# Fitting a minibinder to a Phocaeicola peptidase domain

A tryptophan sits on a helix of our target, beside a phenylalanine and close to the edge of a β-strand. The target is a Peptidase S24/S26A/S26B/S26C domain-containing protein from Phocaeicola, and our binder has 90 residues. Every structure and binding outcome here is computed; none is measured.

Target sequence: MEMGMKRIANECFFAWVESEIKSGRSVKFRVKGNSMMPLLRNGKDEVVVGPYDKEELKLFDVILFRQTDRYVLHRIIQKRGSRYLMQGDGVCRFYEECEDTDIIGVVRKVCRPSGKKIETDSMCWRLESRLWLGLGGCRGMVLRVLNRLGCCLLF

Starting binder: QFSIEEKKEDNYISADAYISDYNLYFRFYAYKKKNGVSVALYVSDDDDDDDDDDDWDYPIYLDVDDFAEAEKLFEKFLDFMLEQYKKALQ

Predicted complex (target, then binder):
């Protein structure tokens, strides 16, 4: 089936990406989907995902992880030993759970269409992340306003 | 079984590898940067009119030191993808 070949292609492609990251290489790709809005914008922003040491994983890091039959790019919102609770910035109602063995890589940089590059360990990025997450349940309303204005997140 | 078309210029290399058994294109583009070479890799299943049928939107970018490393990377990518496809279709 043609649809099955495309799904197989996607799985194989990310398996290769996982292999490259685990060998020590960073990879960059464009953000797809709205689950990390507003800080990571669908079709506009790119992320650089690189290797990591498990000891360096922190709350609110954005990670690429495997969930059943797909690859997901969301934040750590809770750590419990080898288990992690994950959530997208734009997804207030759902959580994912993953094991440390499901984690592929950590987002190190965000590349804006303007050419601006933001390190995810920078004060600017961490402040924006904390401000957004501090809105809690109000995030849905803010996203609707921002979508209407067509702008990136500025509180 | 598969065919490769390559284009080389002073500042870039591109290649398309068509895999007839699967009707898939593995596409490669490398361009020279100030410090090294940027490589883009992606998979496409449509060679007809690319305007109408989007490639799978999974371009992956990596940086390597030079064009020789870029070509090695593409060869690794092809070998890996072909092996994975064989496993997945068994």
């Amino acid at each position: 089936m043609e649809m099955g070949m495309k799904r197989i292609a996607n799985e194989c492609f990310f398996a290769w990406v996982e292999s490259e990251i685990k060998s020590g290489r960073s990879v960059k790709f464009r953000v797809k989907g709205n689950s990390m809005m507003p800080l990571l914008r669908n079709g506009k922003d790119e992320v650089v995902v690189g290797p990591y040491d498990k000891e360096e994983l922190k709350l609110f890091d954005v990670i690429l992880f495997r969930q059943t039959d797909r690859y997901v790019l969301h934040r750590i919102i809770q750590k419990r030993g080898s288990r992690y609770l994950m959530q997208g910035d734009g997804v207030c109602r759902f959580y994912e759970e993953c094991e440390d063995t499901d984690i592929i890589g950590v987002v190190r940089k965000v590349c804006r269409p303007s050419g601006k590059k933001i390190e995810t360990d920078s004060m600017c990025w961490r402040l924006e992340s904390r401000l957004w997450l501090g809105l809690g349940g109000c995030r849905g309303m803010v996203l609707r306003v921002l979508n209407r204005l067509g702008c990136c997140l500025l509180f | 079984q598969f065919s490769i078309e390559e284009k080389k210029e002073d500042n870039y290399i591109s290649a398309d590898a068509y895999i007839s058994d699967y009707n898939l294109y593995f596409r490669f583009y490398a361009y020279k940067k100030k410090n090294g070479v940027s490589v883009a890799l992606y998979v496409s299943d449509d060679d007809d009119d690319d305007d109408d049928d989007d490639d799978w939107d999974y371009p992956i970018y990596l940086d390597v030191d030079d064009f020789a490393e870029a070509e090695k990377l593409f060869e690794k990518f092809l070998d890996f993808m072909l092996e994975q496809y064989k496993k997945a279709l068994q």

That tryptophan is target W16. The binder lays its helix against target residues M5 through E20, while its fifth strand pairs with the target backbone at K28. Mutations are always in the binder, and each mutant is compared with the parent, our running best.

## 1. L62I/A88V

L62I/A88V leaves predicted affinity about level, so the parent stays. On the fifth strand, isoleucine covers target W16, R25 and V27 just as leucine does. On the helix, V88 reaches target I8 more fully than alanine, with no evident net benefit.

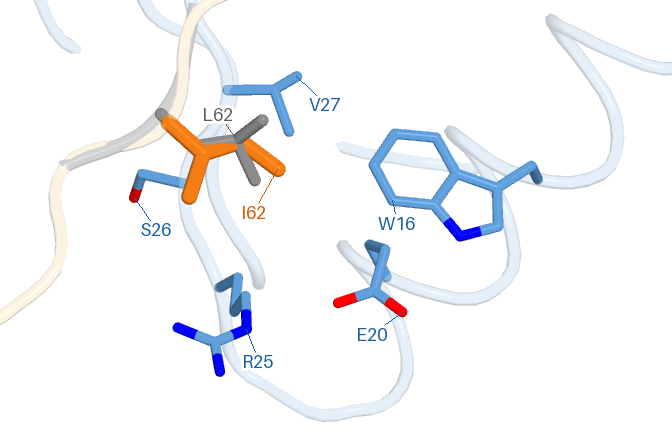
L62I near target W16, R25 and V27, with the old side chain gray, the new one orange and target residues blue. These views use one predicted model apiece and draw its polar contacts as dashes; only those that persist from model to model count as bonds in the text.

## 2. D53M/L62S/F80W

D53M/L62S/F80W ranks worse. The mutant cannot be placed reliably, so its contacts are unknown. Serine may be too small and polar to cover target W16 and V27, or tryptophan too bulky beside A15 and W16, but we cannot separate the mutations.

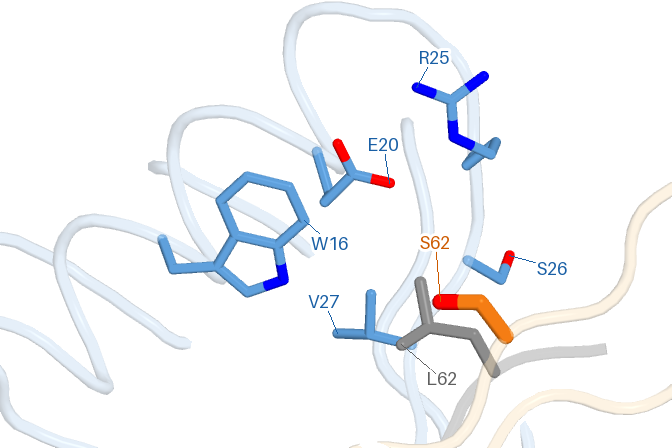
L62S beside target W16, R25 and V27.

## 3. L41Y/D45L/Q84N

With L41Y/D45L/Q84N, the modelled interaction holds steady, and we keep the parent. Strand residue Y41 adds target F13 to its W16 contact. Loop residue L45 trades a salt bridge with target K6 for nonpolar contact with M5 and K6, while N84 stays against target C12. Gains and losses may cancel.

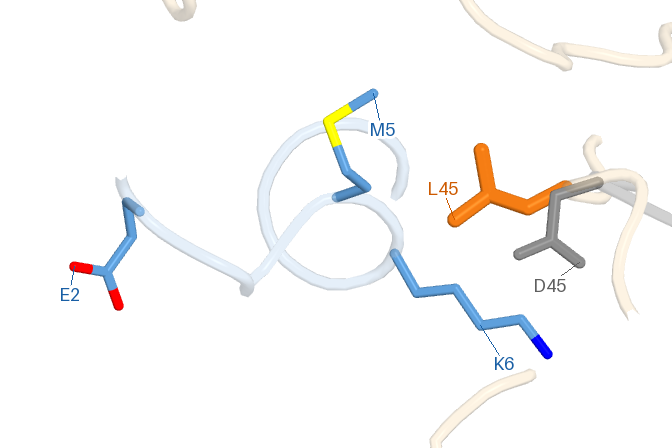
D45L with target E2, M5 and K6.

## 4. F2Y/Y85F

F2Y/Y85F gives a predicted gain and becomes the parent. Position 2 makes no lasting target contact either way. On the helix, position 85 loses its hydrogen bonds to the target backbone, but keeps M5, I8 and A9 and adds C12. This greasy patch plausibly suits a plain ring, although neither mutation is tested alone.

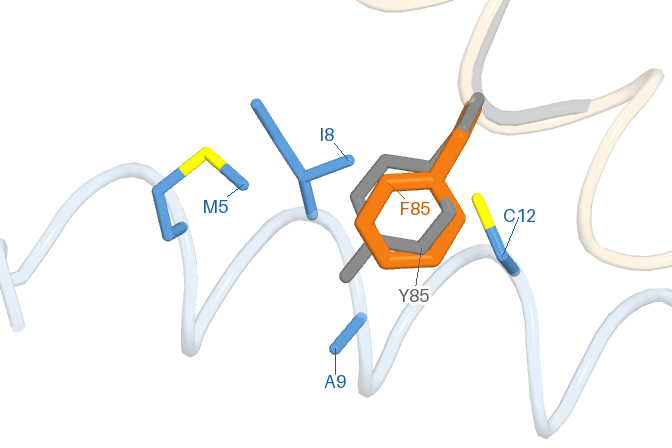
Y85F among target M5, I8, A9 and C12.

## 5. D45L

D45L alone makes no clear difference to predicted affinity and is set aside. In this parent, the aspartate only grazes target K6. Leucine rests against E2 and K6, but covering these flexible, charged side chains apparently earns little.

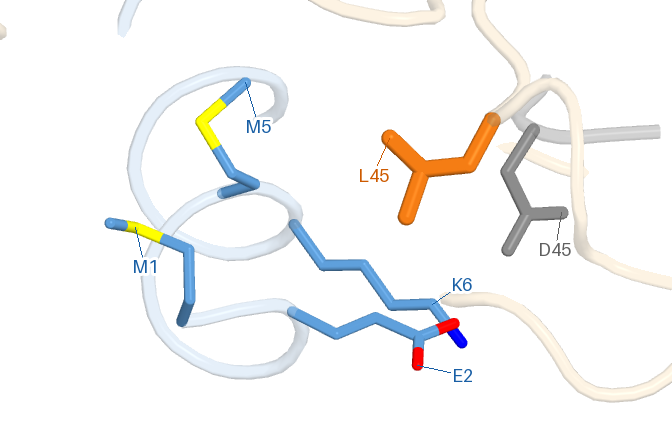
D45L near target E2 and K6.

## 6. P59V

P59V weakens the modelled interaction. Both residues skim target K28 and F29 from the fifth strand, and valine also brushes F13. Neighbouring binder Y58 shifts from target R30 toward N10 and F13, while binder L62 loses W16, so the cost may lie in how the strand settles.

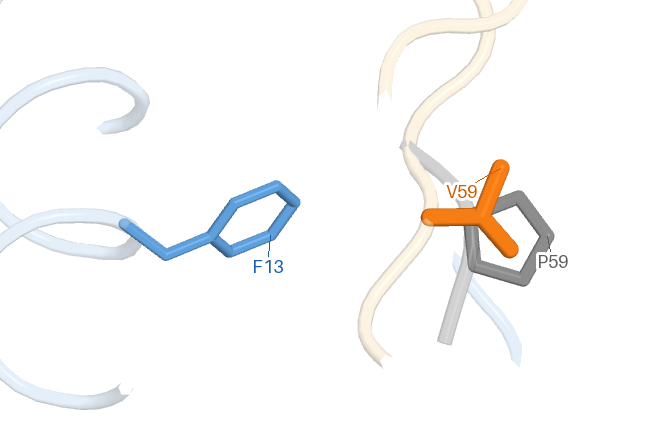
P59V next to target F13.

## 7. F80I

F80I brings a predicted loss. Isoleucine still meets target A15 and W16 from the helix, but binder I60 loses target V27 and F29. A flat aromatic ring may seat the helix against the tryptophan better than a branched chain can.

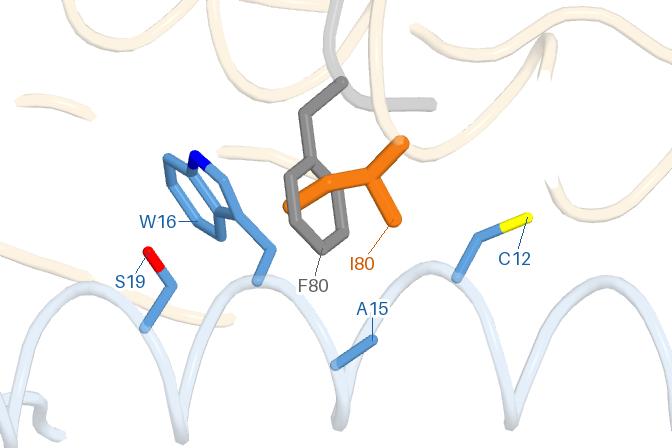
F80I facing target A15 and W16.

## 8. D53P/F77R/F85A

For D53P/F77R/F85A, predicted affinity falls sharply. Position 53 stays clear of the target. R77 gives up target F13, keeps W16, and gains a hydrogen bond to S19 and a salt bridge with E20. A85 retains only glancing contact with target I8 and C12. The new polar bonds probably cannot repay the removal of both helix rings.

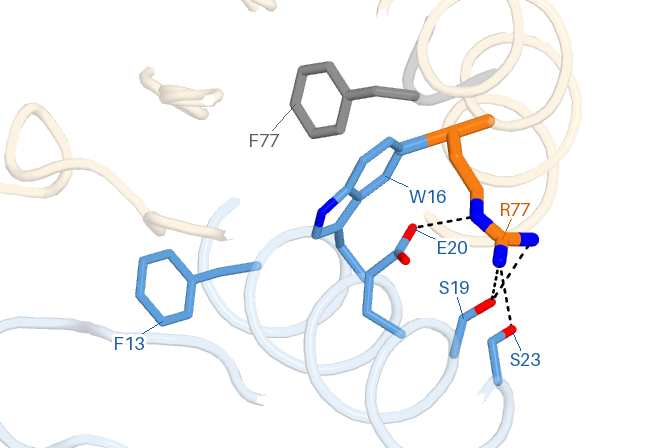
F77R with target F13, W16, S19 and E20.

## 9. D65K

D65K ranks alongside the parent, which stays. Neither side chain engages the target from this loop, which likely explains why reversing the charge matters so little.

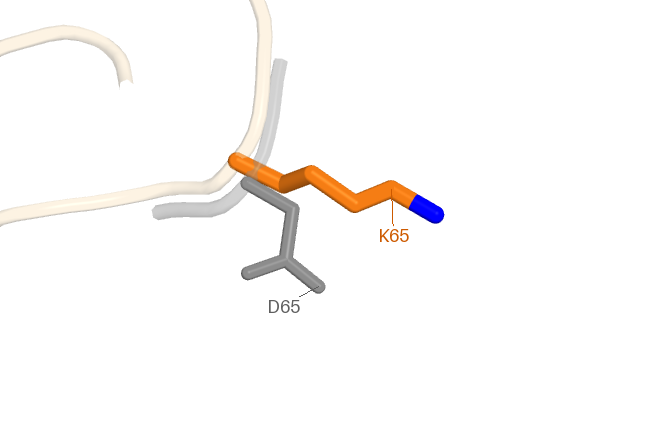
D65K, with no target residue close enough to draw.

## 10. Y42M/D53W/Q84V

Y42M/D53W/Q84V is expected to reduce affinity. Position 42 still skirts target F13, position 53 remains out of contact, and valine meets target C12 as glutamine does. These contacts do not explain the loss.

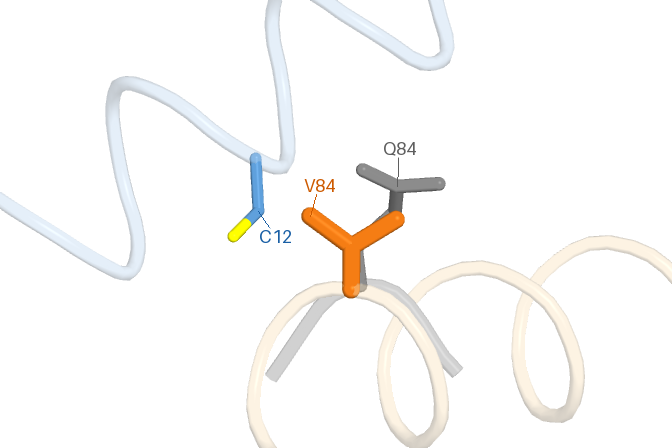
Q84V beside target C12.

## 11. L41R/D54M/I60K

L41R/D54M/I60K produces a large predicted loss, with no dependable binding arrangement. In the parent, loop residue D54 is off the interface, L41 touches target W16, and I60 nestles among F13, V17, V27 and F29. Burying positive charges on this hydrophobic surface is the likely problem.

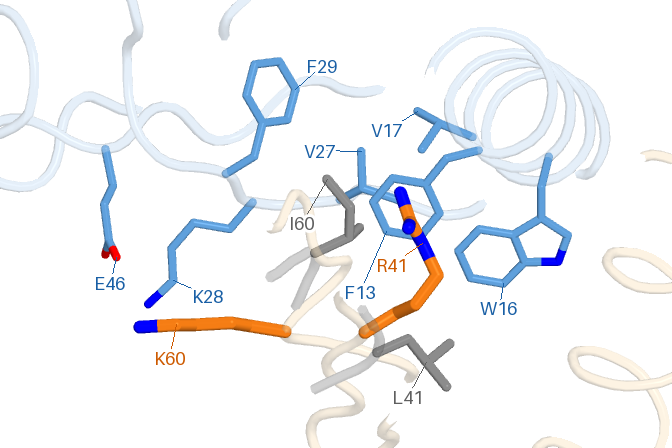
I60K and L41R, laid onto the parent's pose, near target F13, W16, V17, V27 and F29.

## 12. Q84E

With Q84E, predicted affinity rises, and we have a new parent. Glutamate keeps the contact with target C12 and forms no salt bridge. Elsewhere, binder L24 gains contact with target K6, and W56 gains a backbone hydrogen bond to it. The benefit may be indirect, since the local contact does not account for it.

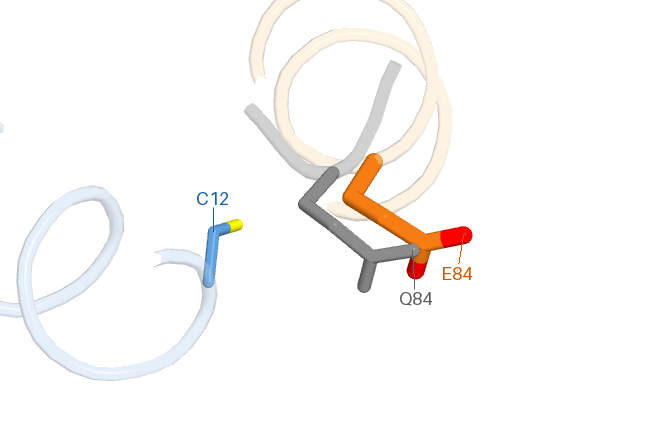
Q84E beside target C12.

## 13. S38L/I60L

S38L/I60L ranks below the parent. Position 38 stays off the interface. L60 holds target F13, V17 and V27 but lets go of F29, and several binder contacts with target K6 vanish. A looser fit in this mutant could be responsible, though leucine at 60 cannot be singled out.

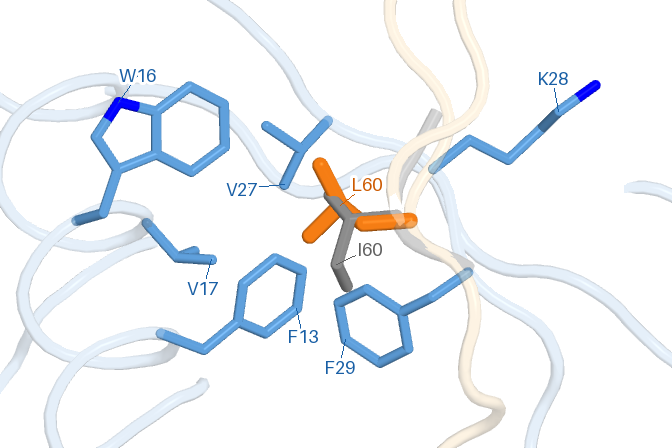
I60L among target F13, V17, V27 and F29.

## 14. P59V/L82I

Under P59V/L82I, the modelled interaction gets weaker. V59 lightly touches target K28 and F29, as proline does, and helix position 82 has no stable target partner. Binder L24 and W56 lose their recently gained interactions with target K6, which may contribute.

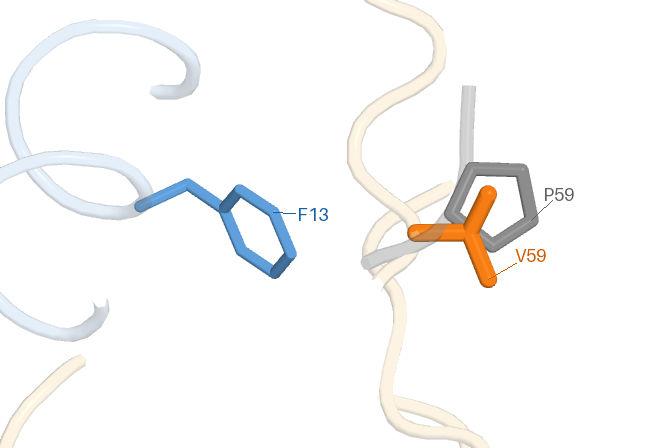
P59V near target F13.

## 15. L24F/F77E/F80L

L24F/F77E/F80L ranks far worse, and its position on the target is uncertain. The parent's L24 lies against target M5, K6 and A9, while F77 and F80 both contact W16. Removing both rings and introducing a charge there probably undermines the hydrophobic centre.

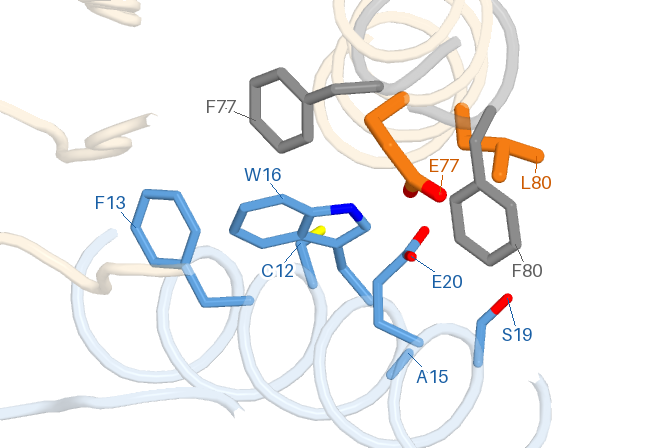
F77E and F80L around target F13, A15 and W16.

## 16. F80L

F80L by itself is expected to reduce affinity greatly. Leucine keeps target W16 but loses A15, and binder contacts with K6 drop away too. Together with F80I, this suggests that hydrophobicity is not enough here: phenylalanine's shape seems to matter.

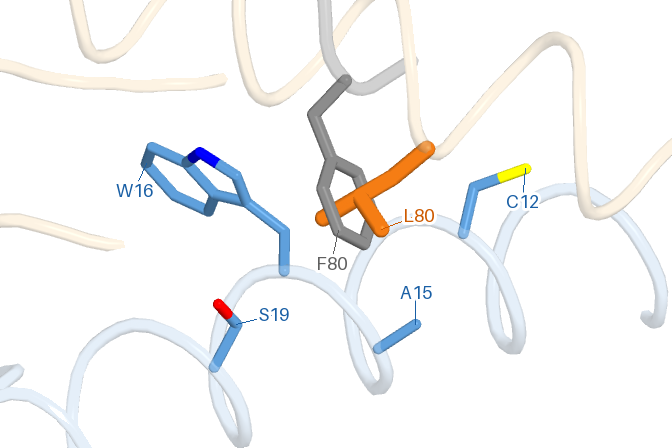
F80L facing target A15 and W16.

## 17. P59V/I60L/A88K

P59V/I60L/A88K is expected to enhance affinity and takes over as parent. V59 remains peripheral, while L60 keeps target F13, V17, V27 and, this time, F29. K88 lies along target I8 and forms a salt bridge with E11, and binder Y58 gains a hydrogen bond to target N10.

Lysine is an appealing explanation, since the other two mutations appear earlier in weaker mutants. But A88K is never tested alone, and the adjacent strand mutations may cooperate.

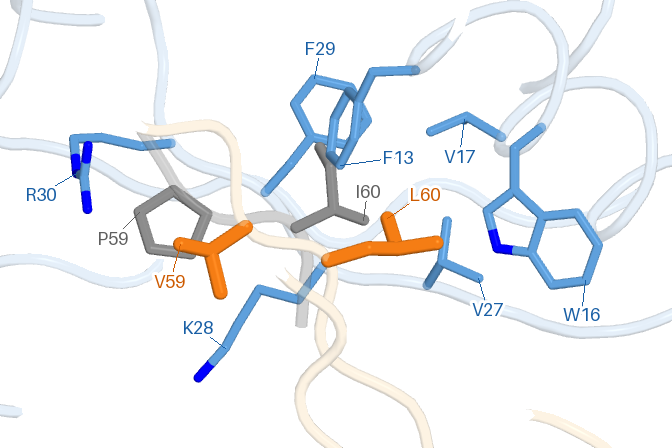
I60L and P59V with target F13, V17, V27, F29 and R30.

## 18. E5T/M81L

E5T/M81L lowers predicted affinity steeply. Binder position 5 is away from the target throughout. On the helix, M81 reaches target C12 and F13, whereas leucine makes no sustained contact, and binder W56 loses target K6 and A9. Methionine's long, flexible chain probably fills a space that leucine cannot.

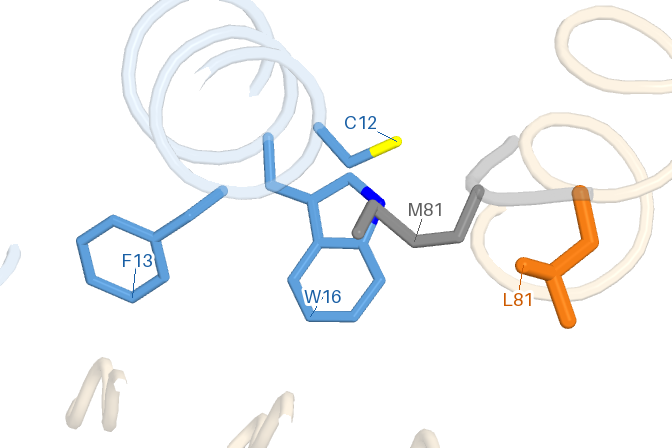
M81L near target C12, F13 and W16.

## What this target wants

The best design is mutant 17, carrying F2Y/P59V/I60L/Q84E/Y85F/A88K. It ranks far better than the start, with a confidently predicted interface.

Final binder: QYSIEEKKEDNYISADAYISDYNLYFRFYAYKKKNGVSVALYVSDDDDDDDDDDDWDYVLYLDVDDFAEAEKLFEKFLDFMLEEFKKKLQ

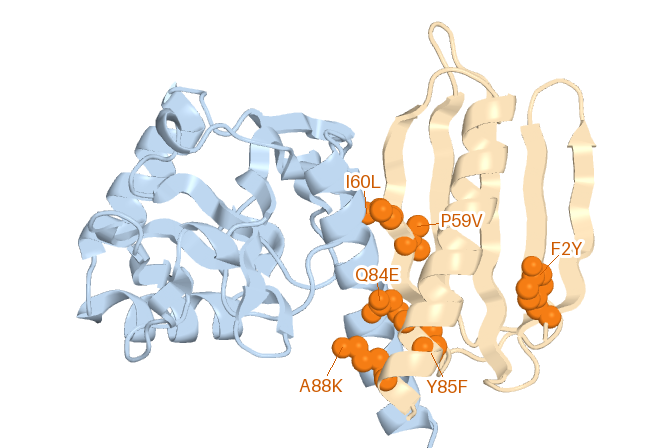
The final complex, with the target pale blue, the binder pale orange and side chains that differ from the start as orange spheres.

The predictions favor a hydrophobic helix face: binder F77 and F80 against target W16, M81 against C12 and F13, and F85 over M5, I8, A9 and C12. The evidence for phenylalanine is most direct at 80. On the fifth strand, they favor isoleucine or leucine at 60, depending on context, among target F13, V17, V27 and F29, with Y61 pairing to the K28 backbone and a nonpolar residue at 62.

Charges appear best placed at the rim. Glutamate is favored at binder 84, and the final model links binder K88, D57 and E69 to target E11, R30 and R25, respectively. Changes at loop positions 45 and 65 offer little. The predictions argue against aliphatic replacements for F80 and, less directly, against leucine at 81, alanine at 85, and charges at 41, 60 or 77.